# Design review: an antibody Fv against an anti-sigma factor antagonist

The target was a bacterial anti-sigma factor antagonist, with this sequence: MDLNLKKSGNAVIIYLAGRLDVHLSADIEKEINKLINTEPDSHFVLNLKDVEYMSSSGLRIFVSTMRILKEKKRKLVLCNMNSAVKKIFEVVELTDMFDIFNSEAEALEFLKNF

The site spanned helices, strands and loops toward its C-terminus. The starting antibody Fv was: VH: QVQLQESGPGLVKPSETLSLTCTVSGFSVSDYKLHWVRQAPGKGLEWLGVISLDGSALYNTPFTSRLTISVDTSKNQFSLKLSSVTAADTAVYYCARQRSQALDHWGQGTLVTVSS VL: EIVLTQSPDFQSVTPKEKVTITCRASQSVSNSLHWYQQKPDQSPKLLIKHASDLESGIPSRFSGSGSGTDFTLTINSLEAEDAATYYCQQSVSFLRTFGQGTKLEIK

Structure prediction before any mutation:
């Protein structure tokens, strides 16, 4: 699959959409792993505006990506979560592991400090 | 049992560096974002900054040139250093843990007085 | 910088009354607004997170509402122990800000 993405400053913004179940999450992981290597100097923003649902497989991909980027001194930032997705992060106690913002603009402003 | 406790000198001379340590128990400093907040006598709460799980820190705009927040995972502590202090830096200093984007546990606070 | 303005600055209150404190943000903070209580000579204590979510161990007489720019903390049937200063705080920006505080005293 092709990721919907945009470059802005020191970041690549990845627009995810739909239900991040086992199948979609696996496809997203493959494309993100390629992007980590083809954009080696960029932080990543996951814009979740159009994400309707988050499975445990989706959460695992986000944790794995964050850990890979952290080793490379790069940030993974999330933005535009709906209330259902926010609730899933809260229930599994992952909210504070990530840098989460209401908007893409706030996420990009945060990344300017790195 | 989650606990945070501030420690450091209660008196600091003008132009010197204010240095505080927050010792935590019941959780690891490497698992939570950790904040410093201060309160001047009779005044409201002022957010100073946060240190993230990766050891990177962000500071409130007025403090970016004077403030350093750091973590020592081996001692389960995080620290605040504020350089070039004046009487305006006299305050009670609190450390706090972030959970669910809110500050769910706070230390007791320690008064630091900046005076000759 | 997101400015939070609380109203009133001070209120003298009678036990058993319903008390309402407001917090207005200079721009939308969605539901990323939290309320703290600070009793005299004590550290702040989290009451409500995300506008309306009551923190564990907080009495049910406390409630919060609002979204965007306008938020309310309500104390139904005030108790004498609720005499304190109350602060709102936003977390939508990494630059956290607090409201100026609302002091409640018992008549």
């Amino acid at each position: 699959m092709d990721l919907n993405l945009k470059k802005s400053g020191n970041a690549v913004i990845i627009y995810l959409a739909g239900r991040l179940d086992v199948h979609l999450s696996a496809d997203i992981e493959k494309e993100i792993n390629k992007l980590i290597n083809t954009e080696p100097d960029s932080h990543f923003v996951l814009n979740l505006k159009d994400v309707e649902y988050m499975s445990s497989s989706g959460l695992r991909i986000f944790v794995s990506t964050m850990r890979i980027l952290k080793e490379k001194k790069r940030k993974l930032v999330l933005c535009n979560m709906n209330s259902a997705v926010k609730k899933i992060f809260e229930v599994v106690e992952l909210t504070d592991m990530f840098d989460i913002f209401n908007s893409e603009a706030e996420a990009l402003e945060f990344l300017k400090n790195f | 049992q989650v606990q945070l406790q501030e420690s450091g000198p209660g008196l600091v001379k003008p132009s010197e560096t204010l240095s505080l340590t927050c010792t935590v128990s019941g959780f690891s400093v490497s698992d939570y974002k950790l904040h410093w907040v201060r309160q001047a006598p009779g005044k409201g709460l002022e957010w100073l900054g946060v240190i993230s799980l990766d050891g990177s820190a962000l500071y409130n705009t007025p403090f970016t040139s004077r403030l350093t927040i750091s973590v020592d995972t081996s001692k389960n502590q995080f620290s605040l250093k504020l350089s070039s202090v004046t009487a305006a830096d006299t305050a009670v200093y609190y450390c706090a843990r972030q959970r669910s984007q809110a500050l769910d546990h706070w230390g007791q606070g320690t008064l630091v007085t900046v005076s000759s | 910088e997101i400015v939070l303005t609380q109203s009133p600055d001070f209120q003298s209150v009678t036990p058993k009354e319903k008390v309402t404190i407001t917090c207005r943000a200079s721009q939308s903070v969605s539901n990323s607004l939290h309320w703290y209580q600070q009793k005299p000579d004590q550290s702040p204590k989290l009451l409500i997170k995300h506008a309306s979510d009551l923190e564990s161990g907080i009495p049910s007489r406390f409630s919060g509402s609002g979204s965007g720019t306008d938020f309310t903390l309500t104390i139904n049937s005030l108790e004498a122990e609720d005499a304190a200063t109350y602060y709102c705080q936003q977390s939508v920006s990494f630059l956290r800000t607090f409201g100026q505080g609302t002091k409640l005293e018992i008549k």

H: and L: mark the binder's heavy and light chains, target residues have no prefix, and numbering runs sequentially along each chain. All structures and outcomes were computed rather than measured, so real binding may differ.

Initially, H:K33, H:D54 and H:R99 formed salt bridges with D99, K75 and E93, respectively. H:L58 lay against F110, N113 and F114, and L:F94 against F101, E109 and F110.

## Step 1

V to D at position L:92 and F to K at position L:94 gave a large predicted loss. These CDR-L3 residues had contacted N102 and the F110 patch, and the model could not place the variant reliably. Charge may have suited those contacts poorly.

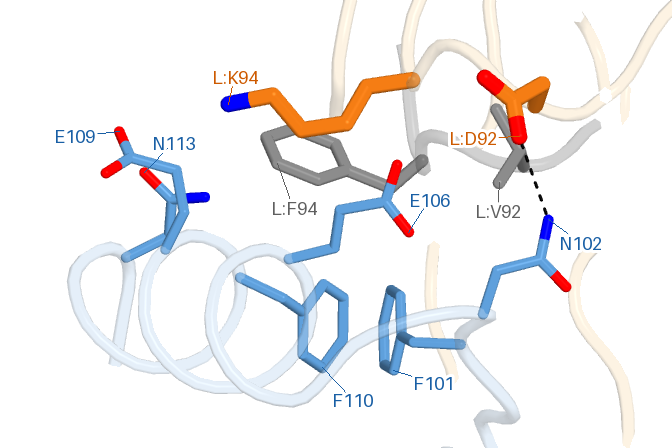
L:D92 and L:K94 near F101, N102 and F110, with old side chains gray, new ones orange and target residues blue. Dashes in these pictures mark polar contacts in a single prediction; only those that persist from model to model count as bonds in the text.

## Step 2

With R to D at position H:99 and F to L at position L:94, predicted affinity fell sharply. No dependable pose emerged. Reversing the charge facing E93, removing the ring beside F110, or both may have been responsible.

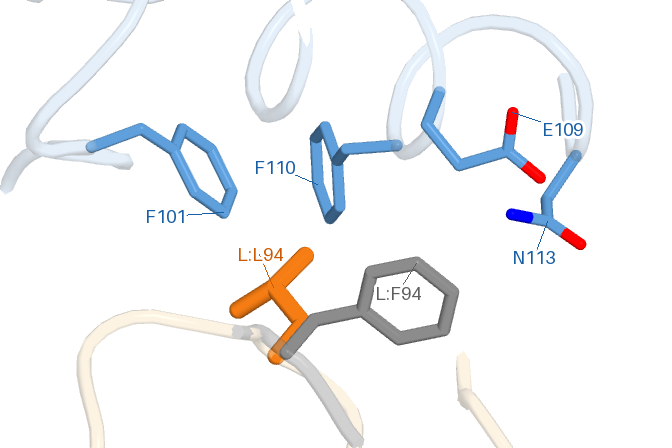
F to L at position L:94, overlaid on the earlier pose beside F101 and F110.

## Step 3

S to R at position H:100 left predicted affinity about level and was not kept. Arginine preserved this CDR-H3 position's backbone hydrogen bond to D96 and added a salt bridge with E90. Such bridges can yield little when water competes for both charges.

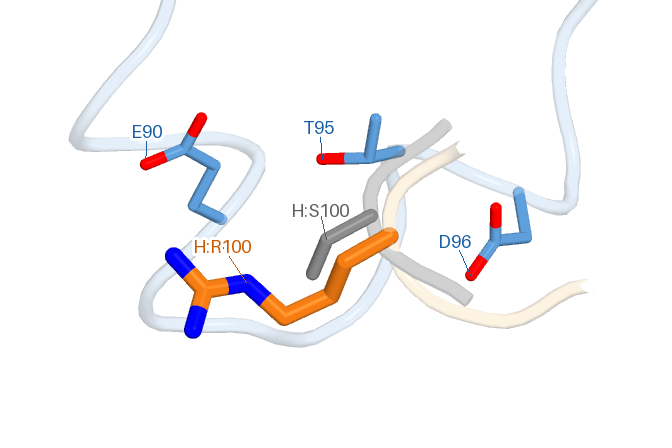
S to R at position H:100, with E90, T95 and D96.

## Step 4

S to N at position L:32 and F to S at position L:94 made binding much less likely, by the model, and left the pose uncertain. L:S32 had only grazed N102, so losing the broader phenylalanine contact seemed the likelier cause.

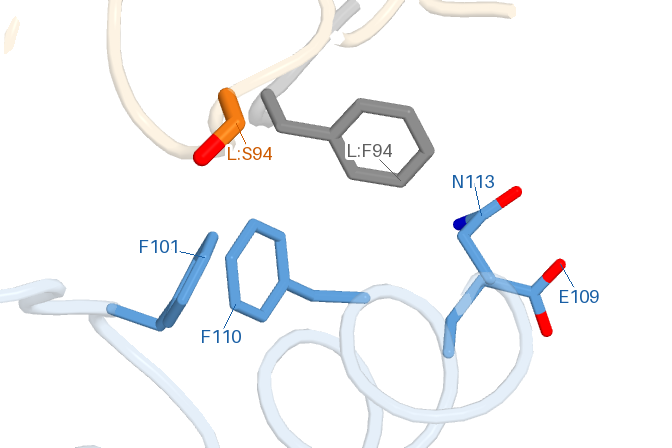
F to S at position L:94, superimposed on the earlier pose near F101 and F110.

## Step 5

The predicted effect of Q to T at position H:98 and V to R at position L:92 was strongly negative. Glutamine had hydrogen-bonded to D96, and valine had rested against N102. Arginine may have crowded that spot, but no reliable structure was available to check.

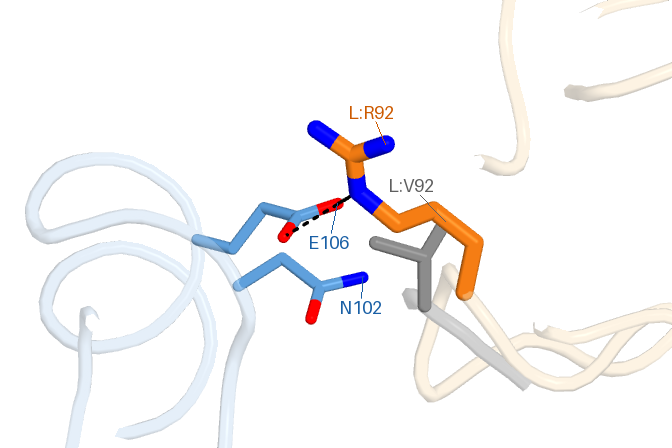
V to R at position L:92, with N102 and E106.

## Step 6

D to L at position H:54 and L to T at position H:58 were predicted to weaken binding greatly. The pose became doubtful. In CDR-H2, leucine could not replace the salt bridge to K75, and threonine offered less nonpolar surface to F110 and F114.

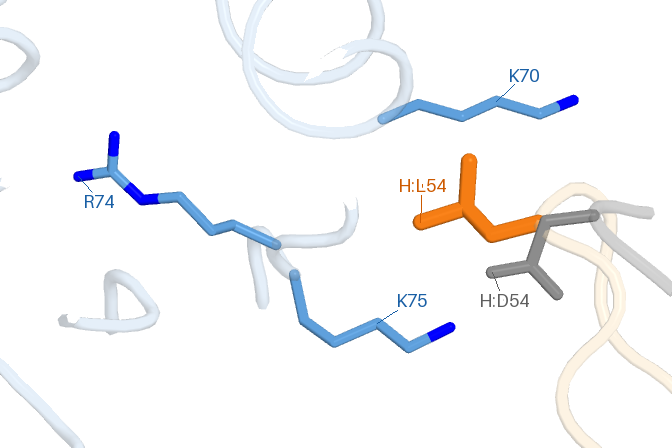
D to L at position H:54, with K70, R74 and K75.

## Step 7

L to T at position H:58 and F to V at position L:94 brought a large predicted loss. The model found no convincing arrangement, perhaps because both side chains covering F110 had shrunk.

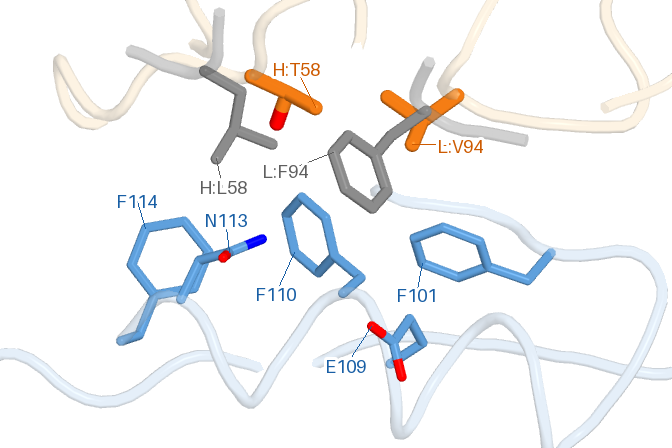
The H:T58 and L:V94 mutations beside F101, F110 and F114.

## Step 8

Q to D at position H:98 raised predicted affinity and became the best design so far. A hydrogen bond to D96 gave way to neighboring negative charges, normally unfavorable. H:Y32 gained contact with D96, while H:R99 lost its E93 salt bridge and H:Q101 its backbone hydrogen bond to D96. These contacts did not readily explain the gain.

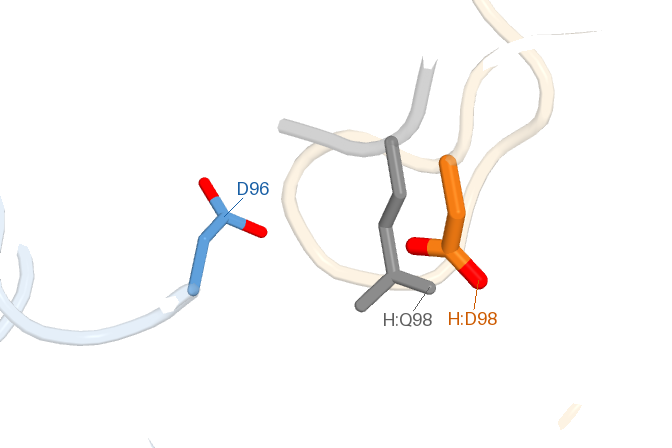
Q to D at position H:98, next to D96.

## Step 9

After L to H at position H:58, predicted affinity dropped steeply. Leucine had nestled against F110, N113 and F114, whereas the variant could not be placed with confidence. This single mutation suggested that the largely aromatic patch preferred leucine's shape and nonpolar character.

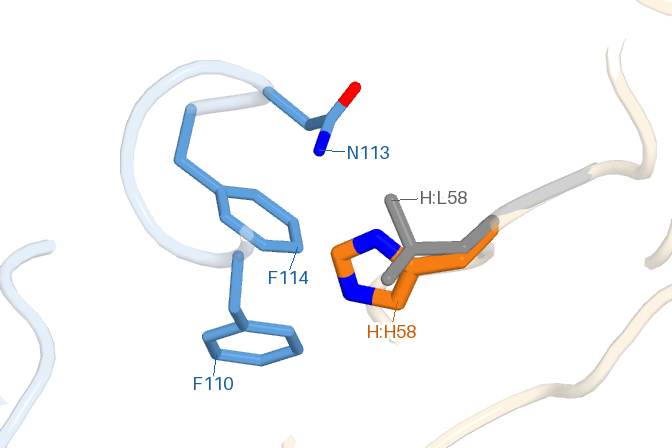
L to H at position H:58, laid onto the earlier pose with F110, N113 and F114.

## Step 10

S to Q at position L:30 and F to M at position L:94 gave a large predicted gain, and both were carried forward. Serine had only brushed N102; in a shifted pose, the longer glutamine hydrogen-bonded to K86 and the M81 backbone. Methionine traded phenylalanine's contacts with E109, F110 and N113 for D99 and F101, adding a backbone-to-backbone hydrogen bond with I100.

H:K33 and H:S52 gained hydrogen bonds to the D96 backbone and D99, respectively, while H:L58 left N113 and F114. Neither mutation could be credited alone.

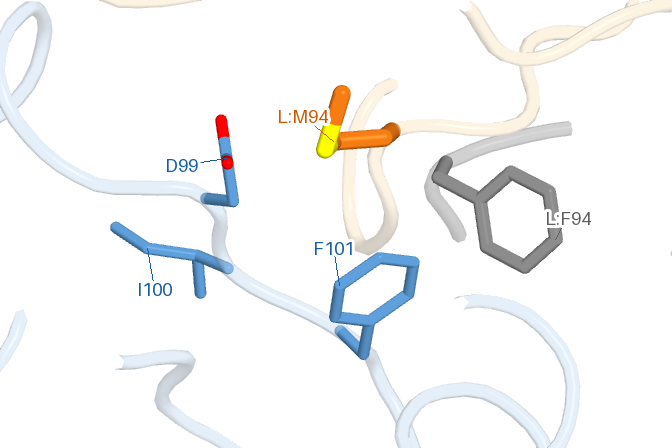
F to M at position L:94 near D99, I100 and F101, with the old binder laid onto the new pose.

## Step 11

G to E at position H:55 and V to N at position L:92 had a strongly negative predicted effect. Asparagine added hydrogen bonds to N102, which valine had simply touched, but the bonds from L:Q30 to M81 and L:M94 to I100 disappeared. Neither residue at H:55 made steady target contact, though replacing glycine may have strained the loop.

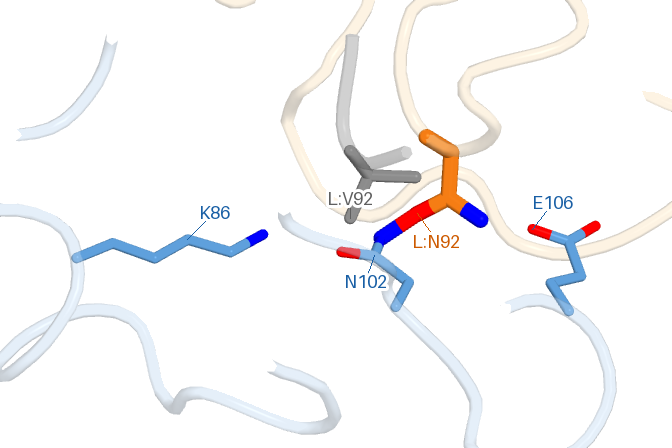
V to N at position L:92, with K86, N102 and E106.

## Step 12

Y to L at position H:32 and V to I at position L:92 made little predicted difference, and neither was retained. Leucine met D96 more fully than tyrosine had, and isoleucine kept valine's contact with N102. Losing the L:M94 backbone bond to I100 may have offset any benefit.

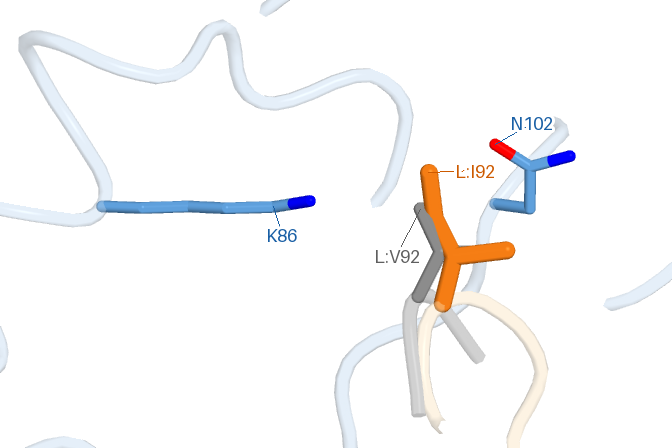
V to I at position L:92, with K86 and N102.

## Step 13

V to N at position L:92 and M to F at position L:94 were predicted to strengthen binding, giving the best design so far. Asparagine replaced valine's packing with a hydrogen bond to N102. The pose shifted again: L:94 moved from D99, I100 and F101 to E109 and F110, H:L58 regained N113 and F114, and H:D54 left the like-charged D99 for K70. Given step 11, asparagine's value may have depended on the accompanying mutation.

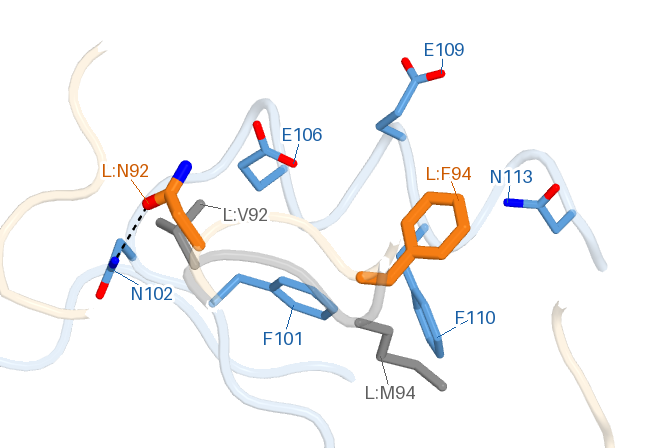
The L:N92 and L:F94 mutations near N102, E109 and F110, with the old binder overlaid on the new pose.

## Step 14

Predicted affinity fell with L to A at position H:58 and F to Y at position L:94. Alanine kept N113 but lost F110 and F114. Tyrosine retained the ring's contacts and hydrogen-bonded to N113. That bond and new heavy-chain contacts with M97 and D99 apparently failed to repay the lost hydrophobic packing.

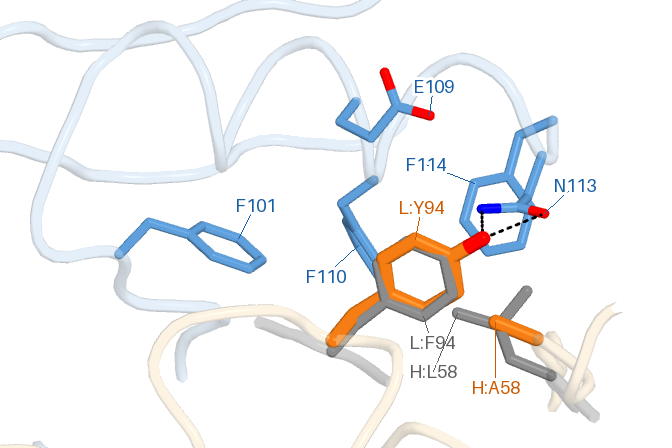
The H:A58 and L:Y94 mutations beside F110, N113 and F114.

## Step 15

S to F at position L:93 made the design far less likely to bind, by the model. Serine had scarcely reached E106, whereas the ring pressed against it. Shielding a carboxylate from water with a nonpolar group may have been costly.

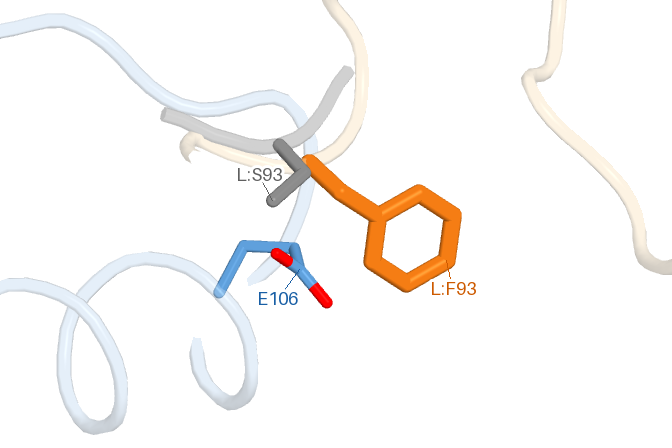
S to F at position L:93, next to E106.

## Step 16

Q to N at position L:30 was predicted to be roughly neutral, so glutamine stayed. Both amides lay against N102, suggesting that the extra length mattered little in this pose. L:F94 also picked up contact with F101.

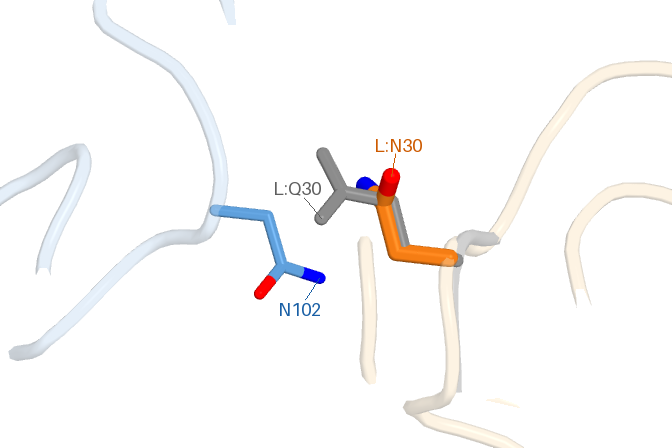
Q to N at position L:30, beside N102.

## Step 17

R to S at position H:99 produced a predicted loss. Arginine had only skimmed D96, while serine hydrogen-bonded to it, so the direct contacts did not explain the result. The positive charge may have eased repulsion between H:D98 and D96.

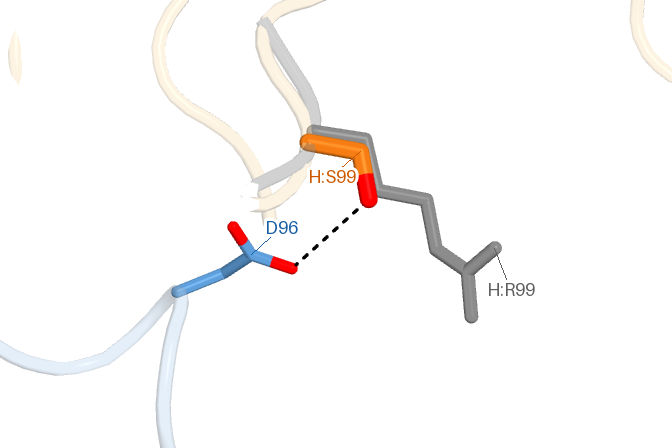
R to S at position H:99, beside D96.

## The final design and what the target wants

The overall best came from step 13 and showed a large predicted gain over the start. It carried Q to D at position H:98, S to Q at position L:30 and V to N at position L:92.

Final sequence: VH: QVQLQESGPGLVKPSETLSLTCTVSGFSVSDYKLHWVRQAPGKGLEWLGVISLDGSALYNTPFTSRLTISVDTSKNQFSLKLSSVTAADTAVYYCARDRSQALDHWGQGTLVTVSS VL: EIVLTQSPDFQSVTPKEKVTITCRASQSVQNSLHWYQQKPDQSPKLLIKHASDLESGIPSRFSGSGSGTDFTLTINSLEAEDAATYYCQQSNSFLRTFGQGTKLEIK

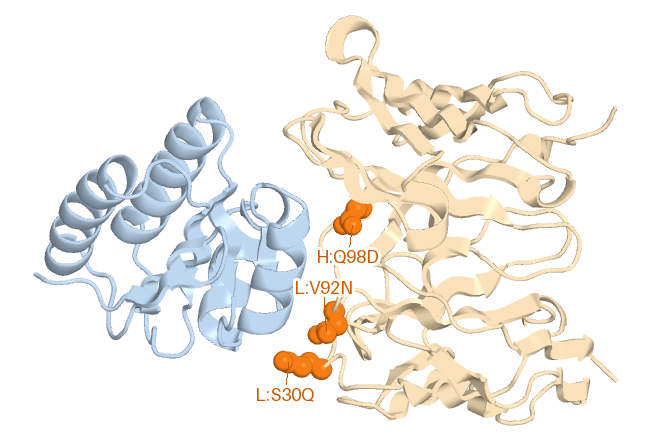
The final complex, with the target pale blue, the binder pale orange and side chains differing from the start as orange spheres.

The predictions favored hydrophobic cover around F110 and F114, supplied by leucine at H:58 and phenylalanine at L:94. Methionine at L:94 also served, alongside L:Q30 in a shifted pose. Complementary charges accompanied this patch, with H:K33 pairing with D99 and H:D54 with K75, although neither was tested alone. Near D96, the model preferred aspartate to glutamine at H:98 and arginine to serine at H:99. Around N102, its favored design used neutral polar side chains at L:30, L:32 and L:92.

The predictions argued against histidine at H:58 and a bulky ring at L:93. On the weaker evidence of paired mutations, they also discouraged small residues at H:58, charge at L:92, glutamate at H:55, and lysine, serine, valine or leucine at L:94. An added hydrogen bond or salt bridge was not enough by itself to raise predicted affinity.